# Design review: a minibinder against a HicB family antitoxin

The target was a type II toxin-antitoxin system HicB family antitoxin from Eubacteriales, possibly a single domain of it.

Target sequence: MYKSTLQVAYPFIFHKEDNGGYFIESVDVQGAYTEIHENNISQGILLAEEVLGMTLADLIESGEDIPNPTPIENIKVENGFVNMITVDVEKYIRDMTLVKKTKS

Starting binder sequence: PLSKKETFRLIKKAAAKKVDEAFKDPNVDFMEAVMRIKNEIVEENGIEKKYVRLAKIVAMPRAFQVEEERARQ

Computed backbone of the complex, before any changes:
């Protein structure tokens, strides 16, 4: 399968919380936050991908620039870890465009 | 001033309530409601306007879910 895609990757900080969960944020994409309330890293990664994709899609649809990702080695985490989150932004652009097209 | 974590959690709580209330009306226009709700979340909870996009992004998945559940009925 060949596909021209808007495939991007951004580092997210998974801040460890006392309850075993994480507060999860992008260092580059303002307002791309999510969280998990228990130790389920795979869910955290899925939620981070969603918020990243939707936020980037909204920026693009608004005509705004998307930021360059910070190199992962430049990020310090006090209590937690950093994970690269990949996303196909085209998937989320399609969702937002579909909603606009269904408006009568 | 609220931290970003506190702001996110407040937005989540407000968005769930606003979406559930607005989408009880089966005739509500999806984009009109989301565009209104994102502003209401920020304005009614004293949240900085720079978080309006986050309010939209948090509200949309729940609005999609509510619309999908309604369509199955």
């Amino acid at each position: 399968m060949y596909k021209s895609t808007l495939q991007v990757a951004y580092p997210f900080i998974f801040h460890k919380e006392d309850n075993g969960g994480y507060f999860i944020e992008s260092v580059d994409v303002q307002g791309a936050y999510t969280e998990i309330h228990e130790n389920n890293i795979s869910q955290g990664i899925l939620l981070a991908e969603e918020v990243l994709g939707m936020t980037l899609a909204d920026l693009i649809e608004s005509g705004e620039d998307i930021p360059n990702p910070t190199p992962i080695e430049n990020i310090k985490v006090e209590n937690g870890f950093v994970n690269m989150i990949t996303v196909d932004v085209e998937k989320y652009i399609r969702d937002m465009t579909l909603v606009k097209k269904t408006k009568s | 001033p609220l931290s970003k974590k506190e702001t996110f959690r407040l937005i989540k709580k407000a968005a769930a309530k606003k979406v559930d209330e607005a989408f009880k009306d089966p005739n509500v226009d999806f984009m009109e409601a989301v565009m209104r709700i994102k502003n209401e979340i920020v304005e009614e909870n004293g949240i900085e306007k720079k978080y309006v996009r986050l309010a939209k992004i948090v509200a949309m998945p729940r609005a999609f879910q509510v619309e999908e559940e309604r369509a199955r009925q």

All structures and binding effects described here were predicted by a model, and none was measured experimentally.

## The aromatic patch and the acidic site at target Asp58

Step 1 changed binder Phe8 to Ile, Lys56 to Met and Met60 to Phe, and predicted affinity fell sharply. Phe8 had rested against target Phe23, Tyr33, Thr34 and Glu35, Lys56 had paired with target Asp58, and Met60 had touched target Met54 and Met96. The variant could not be placed reliably, and no single change could be blamed. The starting design remained the baseline.

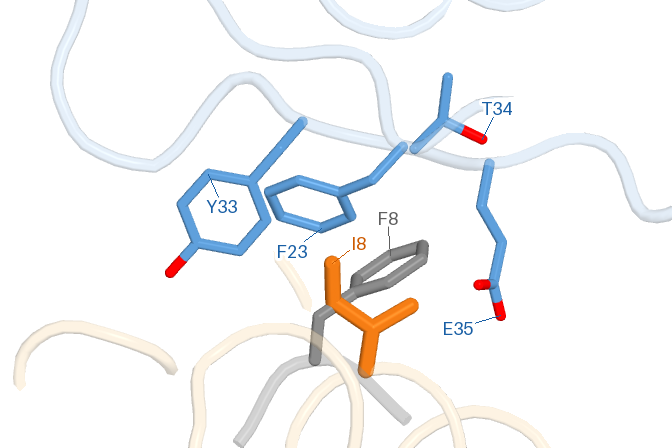
Binder Phe8 to Ile, with the old side chain in gray, the new one in orange, and target Phe23, Tyr33, Thr34 and Glu35 in blue. Dashes in these pictures mark polar contacts in a single prediction; the text counts only contacts that most of the models share.

Step 2 changed Arg53 to Tyr in the binder's third helix, and predicted affinity decreased. Arginine had formed salt bridges with target Asp58 and Glu64 and leaned on Leu59. Tyrosine hydrogen-bonded to Asp58 and touched target Thr55, which probably did not make up for the missing charge.

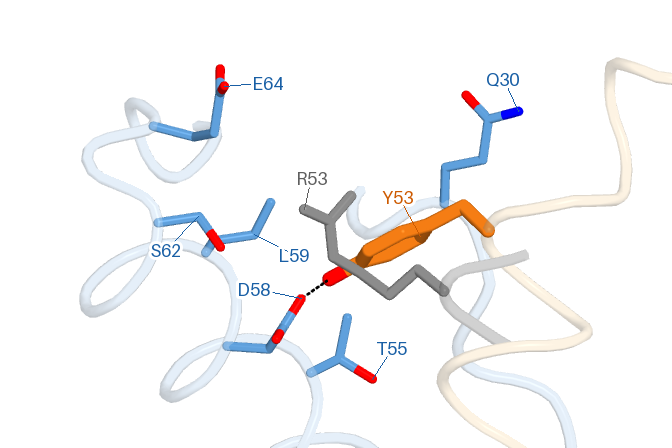
Binder Arg53 to Tyr, near target Thr55, Asp58, Leu59 and Glu64.

Step 3, binder Arg53 to Lys, made the design much less likely to bind, by the model. Lysine kept the salt bridge to target Glu64 but lost contact with Asp58 and Leu59. Positive charge alone seemed insufficient, perhaps because arginine's broad guanidinium group could engage both acids at once.

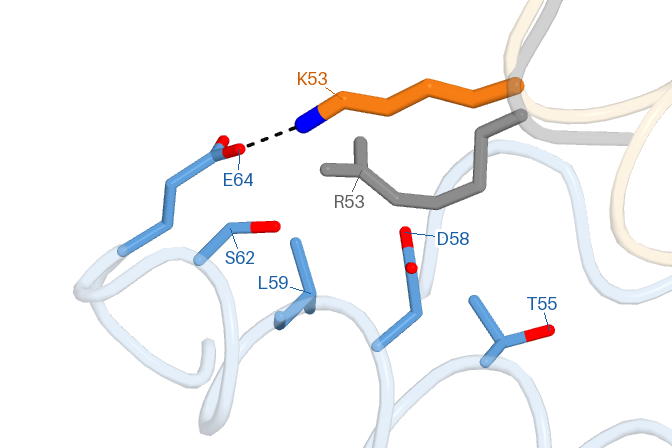
Binder Arg53 to Lys, near target Asp58, Leu59 and Glu64.

In step 4, Phe8 to Met in the binder's first helix lowered predicted affinity. Methionine reached the same target residues, so the contacts did not explain the loss. A rigid ring may have suited target Phe23 and Tyr33 better than a flexible chain.

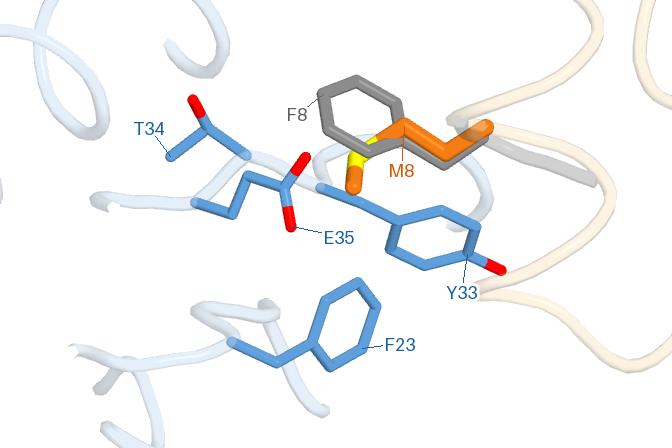
Binder Phe8 to Met, beside target Phe23, Tyr33, Thr34 and Glu35.

Step 5 combined binder Lys12 to Glu, Arg53 to His and Pro61 to Ala, and predicted affinity fell. Glu12 put a negative charge beside target Glu35, where lysine had made a salt bridge. His53 hydrogen-bonded to target Asp58 and still touched Leu59 but lacked arginine's salt bridges, while Ala61 stayed against target Met54. Either charge change could have contributed.

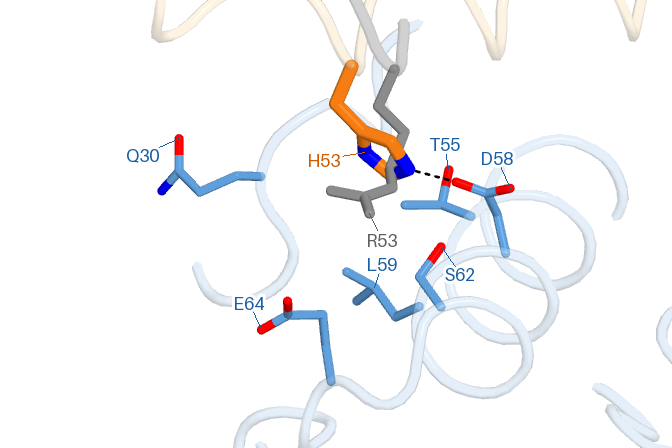
Binder Arg53 to His, near target Asp58, Leu59 and Glu64.

Step 6 changed binder Phe8 to Tyr, Ala14 to Leu and Lys18 to Ala, and predicted affinity decreased. Tyrosine kept the ring's contacts, and the other two first-helix positions had no lasting target contact before or after, which left the cause unclear.

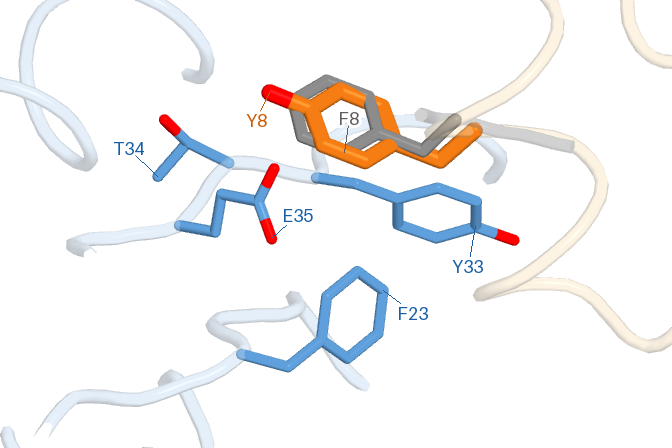
Binder Phe8 to Tyr, beside target Phe23, Tyr33, Thr34 and Glu35.

## Around target Glu17 and Glu35

With step 7, Arg9 to Tyr in the binder's first helix, predicted affinity fell. Arginine had formed salt bridges with target Glu17 and Glu35. Tyrosine lay against Glu35 and hydrogen-bonded to it, but no longer engaged Glu17.

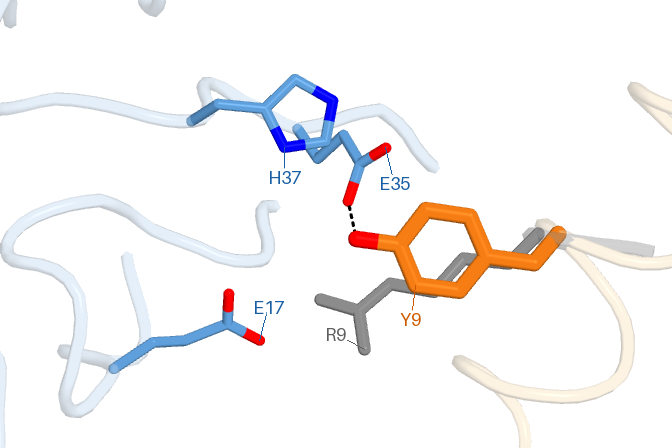
Binder Arg9 to Tyr, near target Glu17, Glu35 and His37.

Step 8, binder Arg9 to His, left predicted affinity about the same and was not kept. Histidine also traded the salt bridges for a hydrogen bond to target Glu35, so lost charge alone could not explain step 7. The smaller ring may have fitted more easily. Elsewhere, binder Tyr51 gained a hydrogen bond to target Tyr33, and binder Ile57 lost touch with target Thr55.

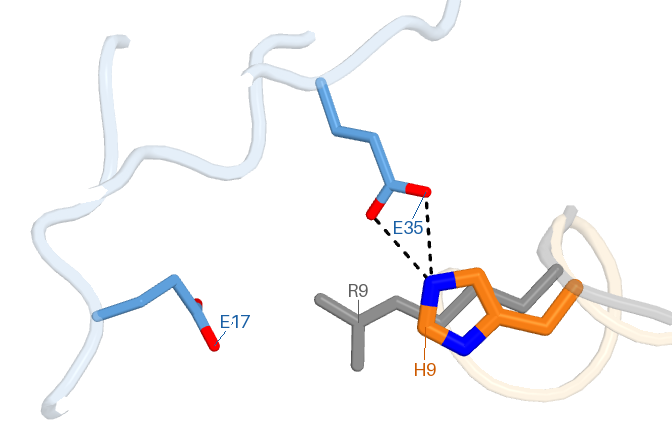
Binder Arg9 to His, near target Glu17 and Glu35.

Step 9 changed binder Phe8 to Leu, Arg9 to Asn and Arg53 to Ile, and predicted affinity decreased greatly. No dependable bound arrangement emerged. Removing the aromatic ring together with both arginines' salt bridges probably weakened too much of the interface at once.

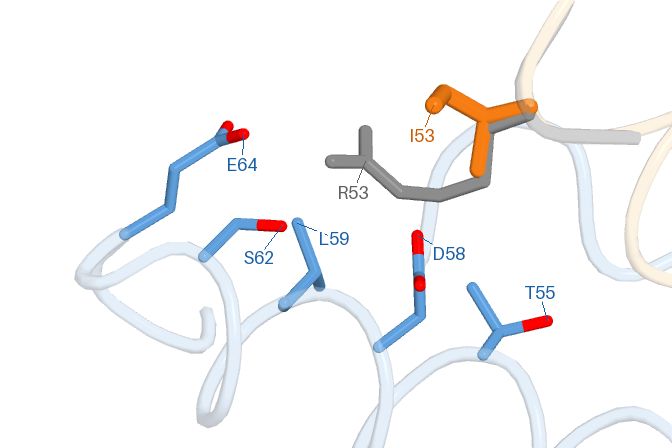
Binder Arg53 to Ile, overlaid on the earlier design's pose, near target Asp58, Leu59 and Glu64.

## Around target Tyr33 and the binder's first helix

Step 10 changed Tyr51 to Lys in a binder loop, leaving the design far less likely to bind, by the model. Tyrosine had rested on target Tyr33, and the lysine variant could not be positioned with confidence. The ring may also have supported the loop's shape.

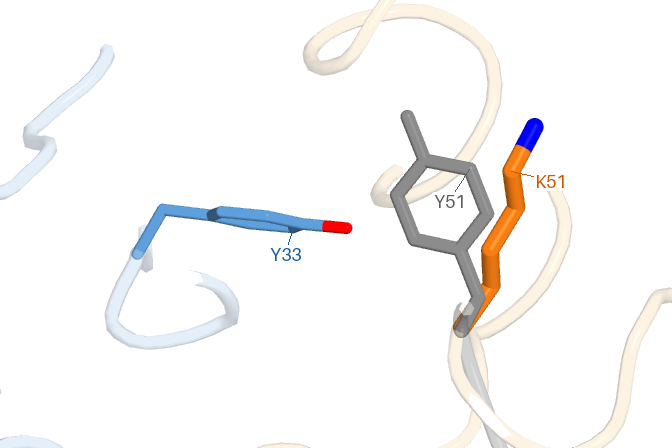
Binder Tyr51 to Lys, beside target Tyr33.

After step 11, Leu54 to Gln in the binder's third helix, predicted affinity was essentially unchanged. Glutamine kept leucine's contact with target Tyr33 and added a hydrogen bond to the backbone of target Gly31. Binder Tyr51 parted from Tyr33, possibly offsetting that gain. The change was not carried forward.

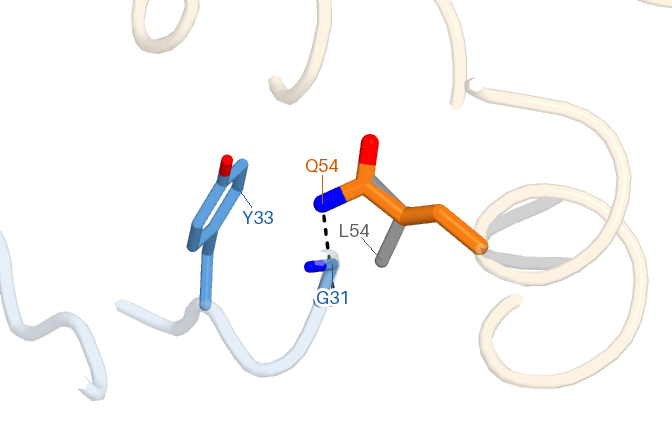
Binder Leu54 to Gln, beside target Gly31 and Tyr33.

Step 12 changed Ile11 to Val in the binder's first helix, and predicted affinity rose. Neither residue touched the target consistently, so the contacts gave no explanation, although a smaller side chain might have altered how the helix settled. This design became the baseline.

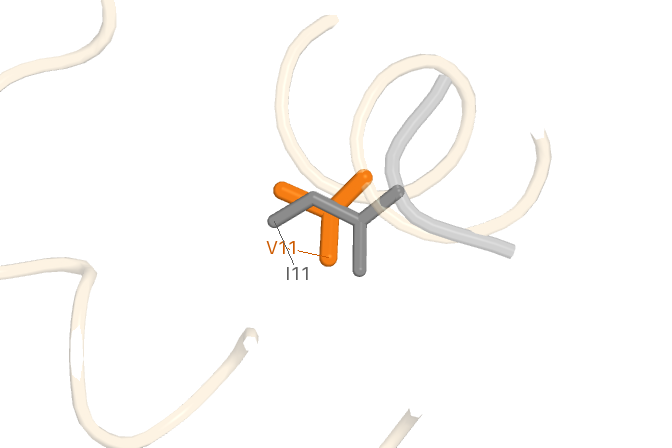
Binder Ile11 to Val, with no target residue close enough to show.

Step 13, binder Leu54 to Phe, decreased predicted affinity relative to that new baseline. The ring kept the contact with target Tyr33 and reached Gly31, but binder Lys12 lost its salt bridge to target Glu35. The added bulk may have shifted the binder.

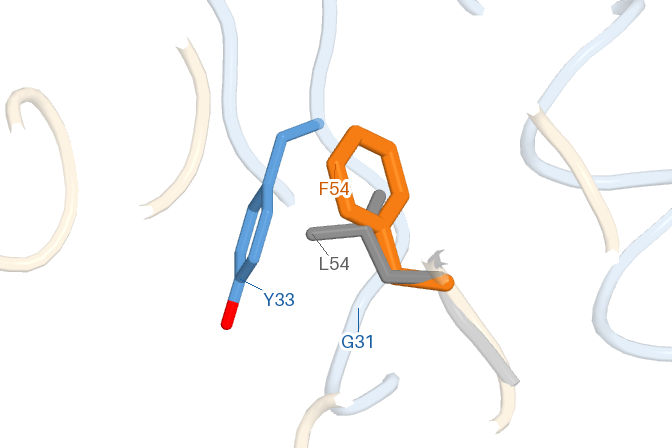
Binder Leu54 to Phe, beside target Gly31 and Tyr33.

## The target's helical face and neighbouring sites

Step 14 changed binder Arg53 to Phe, and predicted affinity fell steeply. The ring touched target Gln30, Thr55 and Leu59 but could not replace the salt bridges to Asp58 and Glu64. Like lysine, it lost Asp58 altogether, whereas the less damaging tyrosine and histidine variants had hydrogen-bonded to it. This suggested that a polar link to Asp58 mattered especially.

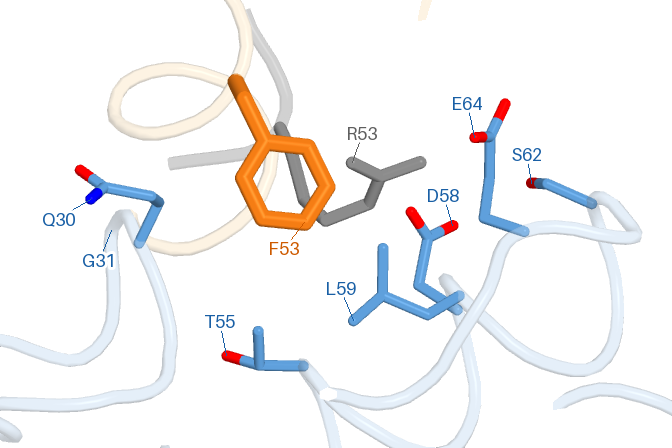
Binder Arg53 to Phe, near target Gln30, Thr55, Asp58, Leu59 and Glu64.

Step 15 combined binder Lys4 to Val, Met31 to Asp and Tyr51 to Leu, with a large decrease in predicted affinity. Val4 kept contact with target Tyr33 but lost Phe23 and the salt bridge to Glu25. In the second helix, Met31 had lain against target Lys100, whereas Asp31 only grazed target Arg94. Leu51 no longer held Tyr33, and binder Phe30 and Phe64 both left target Val99. The effects could not be separated.

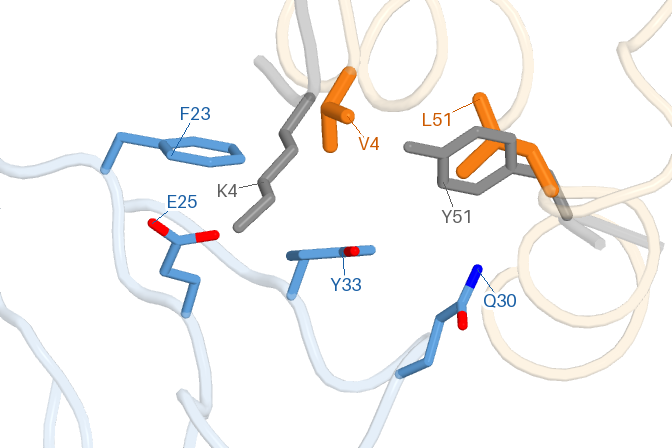
Binder Lys4 to Val and Tyr51 to Leu, near target Phe23, Glu25, Gln30 and Tyr33.

In step 16, Glu67 to Val in the binder's third helix left predicted affinity about level. Neither side chain made a persistent target contact. New contacts from binder Lys4 to target Glu25 and binder Pro61 to target Glu50 brought no clear benefit, and the baseline stood.

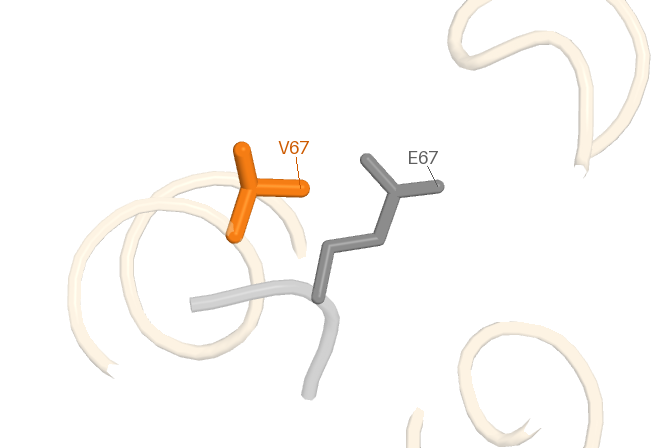
Binder Glu67 to Val, with no target residue close enough to show.

Step 17 changed binder Pro1 to Met, Ala16 to Val and Pro61 to Met, and predicted affinity increased. Pro61 had touched only target Met54, while Met61 also reached target Val51, and binder Phe64 gained contact with Met54. Wider hydrophobic contact and the removal of a proline from the third helix were plausible reasons. Positions 1 and 16 made no steady target contact, but their contribution could not be excluded. All three changes entered the baseline.

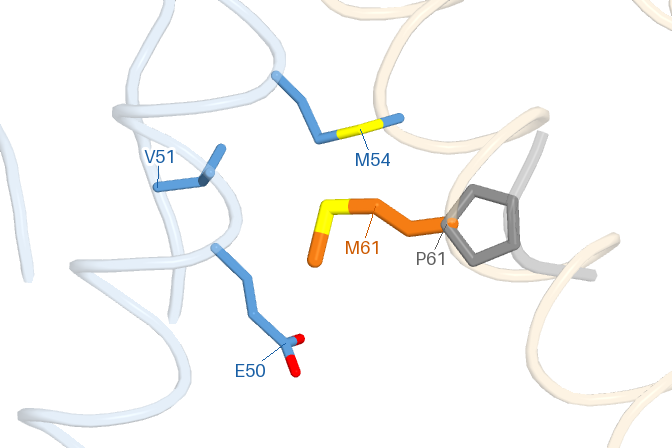
Binder Pro61 to Met, near target Glu50, Val51 and Met54.

Step 18 changed binder Phe8 to Tyr alone, and predicted affinity held roughly steady. The ring's contacts persisted, though binder Lys12 lost its salt bridge to target Glu35. This hinted that the accompanying changes had caused the loss in step 6, although the baseline had since changed. Phe8 was retained.

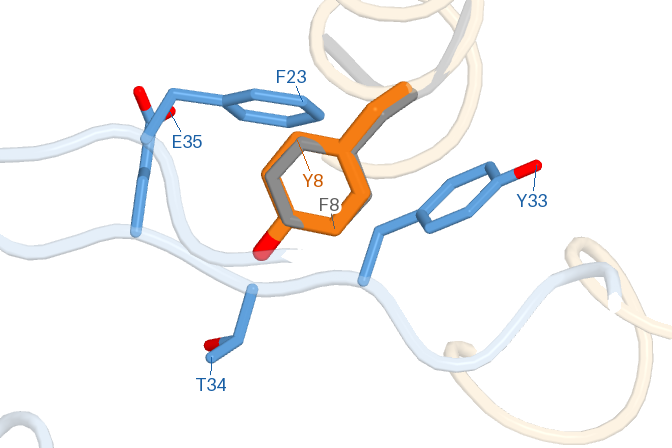
Binder Phe8 to Tyr, beside target Phe23, Tyr33, Thr34 and Glu35.

Step 19, Val28 to Trp in a binder loop, gave a design about as likely to bind, by the model. Valine had only brushed target Lys103, and the larger tryptophan found no lasting partner. It was not kept.

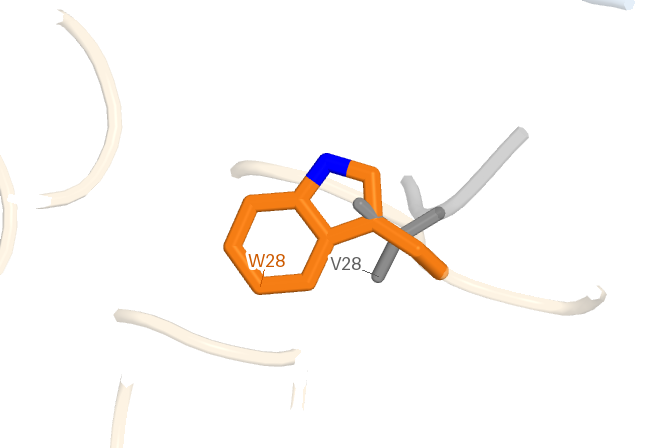
Binder Val28 to Trp, with no target residue close enough to show.

## The whole interface

The best design came from step 17 and carried Pro1 to Met, Ile11 to Val, Ala16 to Val and Pro61 to Met. Its interface was modelled confidently, and its predicted affinity was far above that of the starting design.

Final binder sequence: MLSKKETFRLVKKAAVKKVDEAFKDPNVDFMEAVMRIKNEIVEENGIEKKYVRLAKIVAMMRAFQVEEERARQ

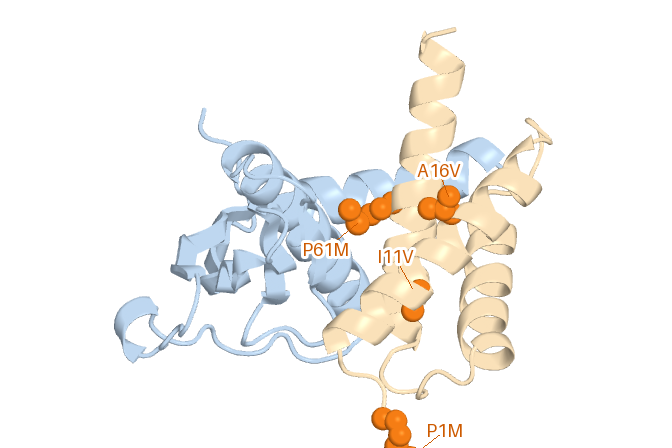
The final complex, with the target in pale blue, the binder in pale orange and side chains that differ from the start as orange spheres.

The predictions favored arginine at binder position 53, spanning target Asp58 and Glu64, and Phe or Tyr at position 8, against target Phe23 and Tyr33. They also favored binder Tyr51 beside Tyr33, with Leu or Gln at position 54. Binder Lys4, Lys5, Arg9, Lys12 and Lys56 paired with target acids, although histidine was tolerated at position 9 and no lysine was changed alone.

On the target's helices, the favored design presented hydrophobic side chains. Binder Ile57, Met60, Met61 and Phe64 gathered around target Met54, while binder Phe30, Met31 and Phe64 met target Val99.

The predictions argued against replacing binder Arg53, even with lysine, against giving up the rings at positions 8 and 51, and against Tyr at 9 or Phe at 54. Less certainly, they disfavored an acidic side chain facing target Glu35.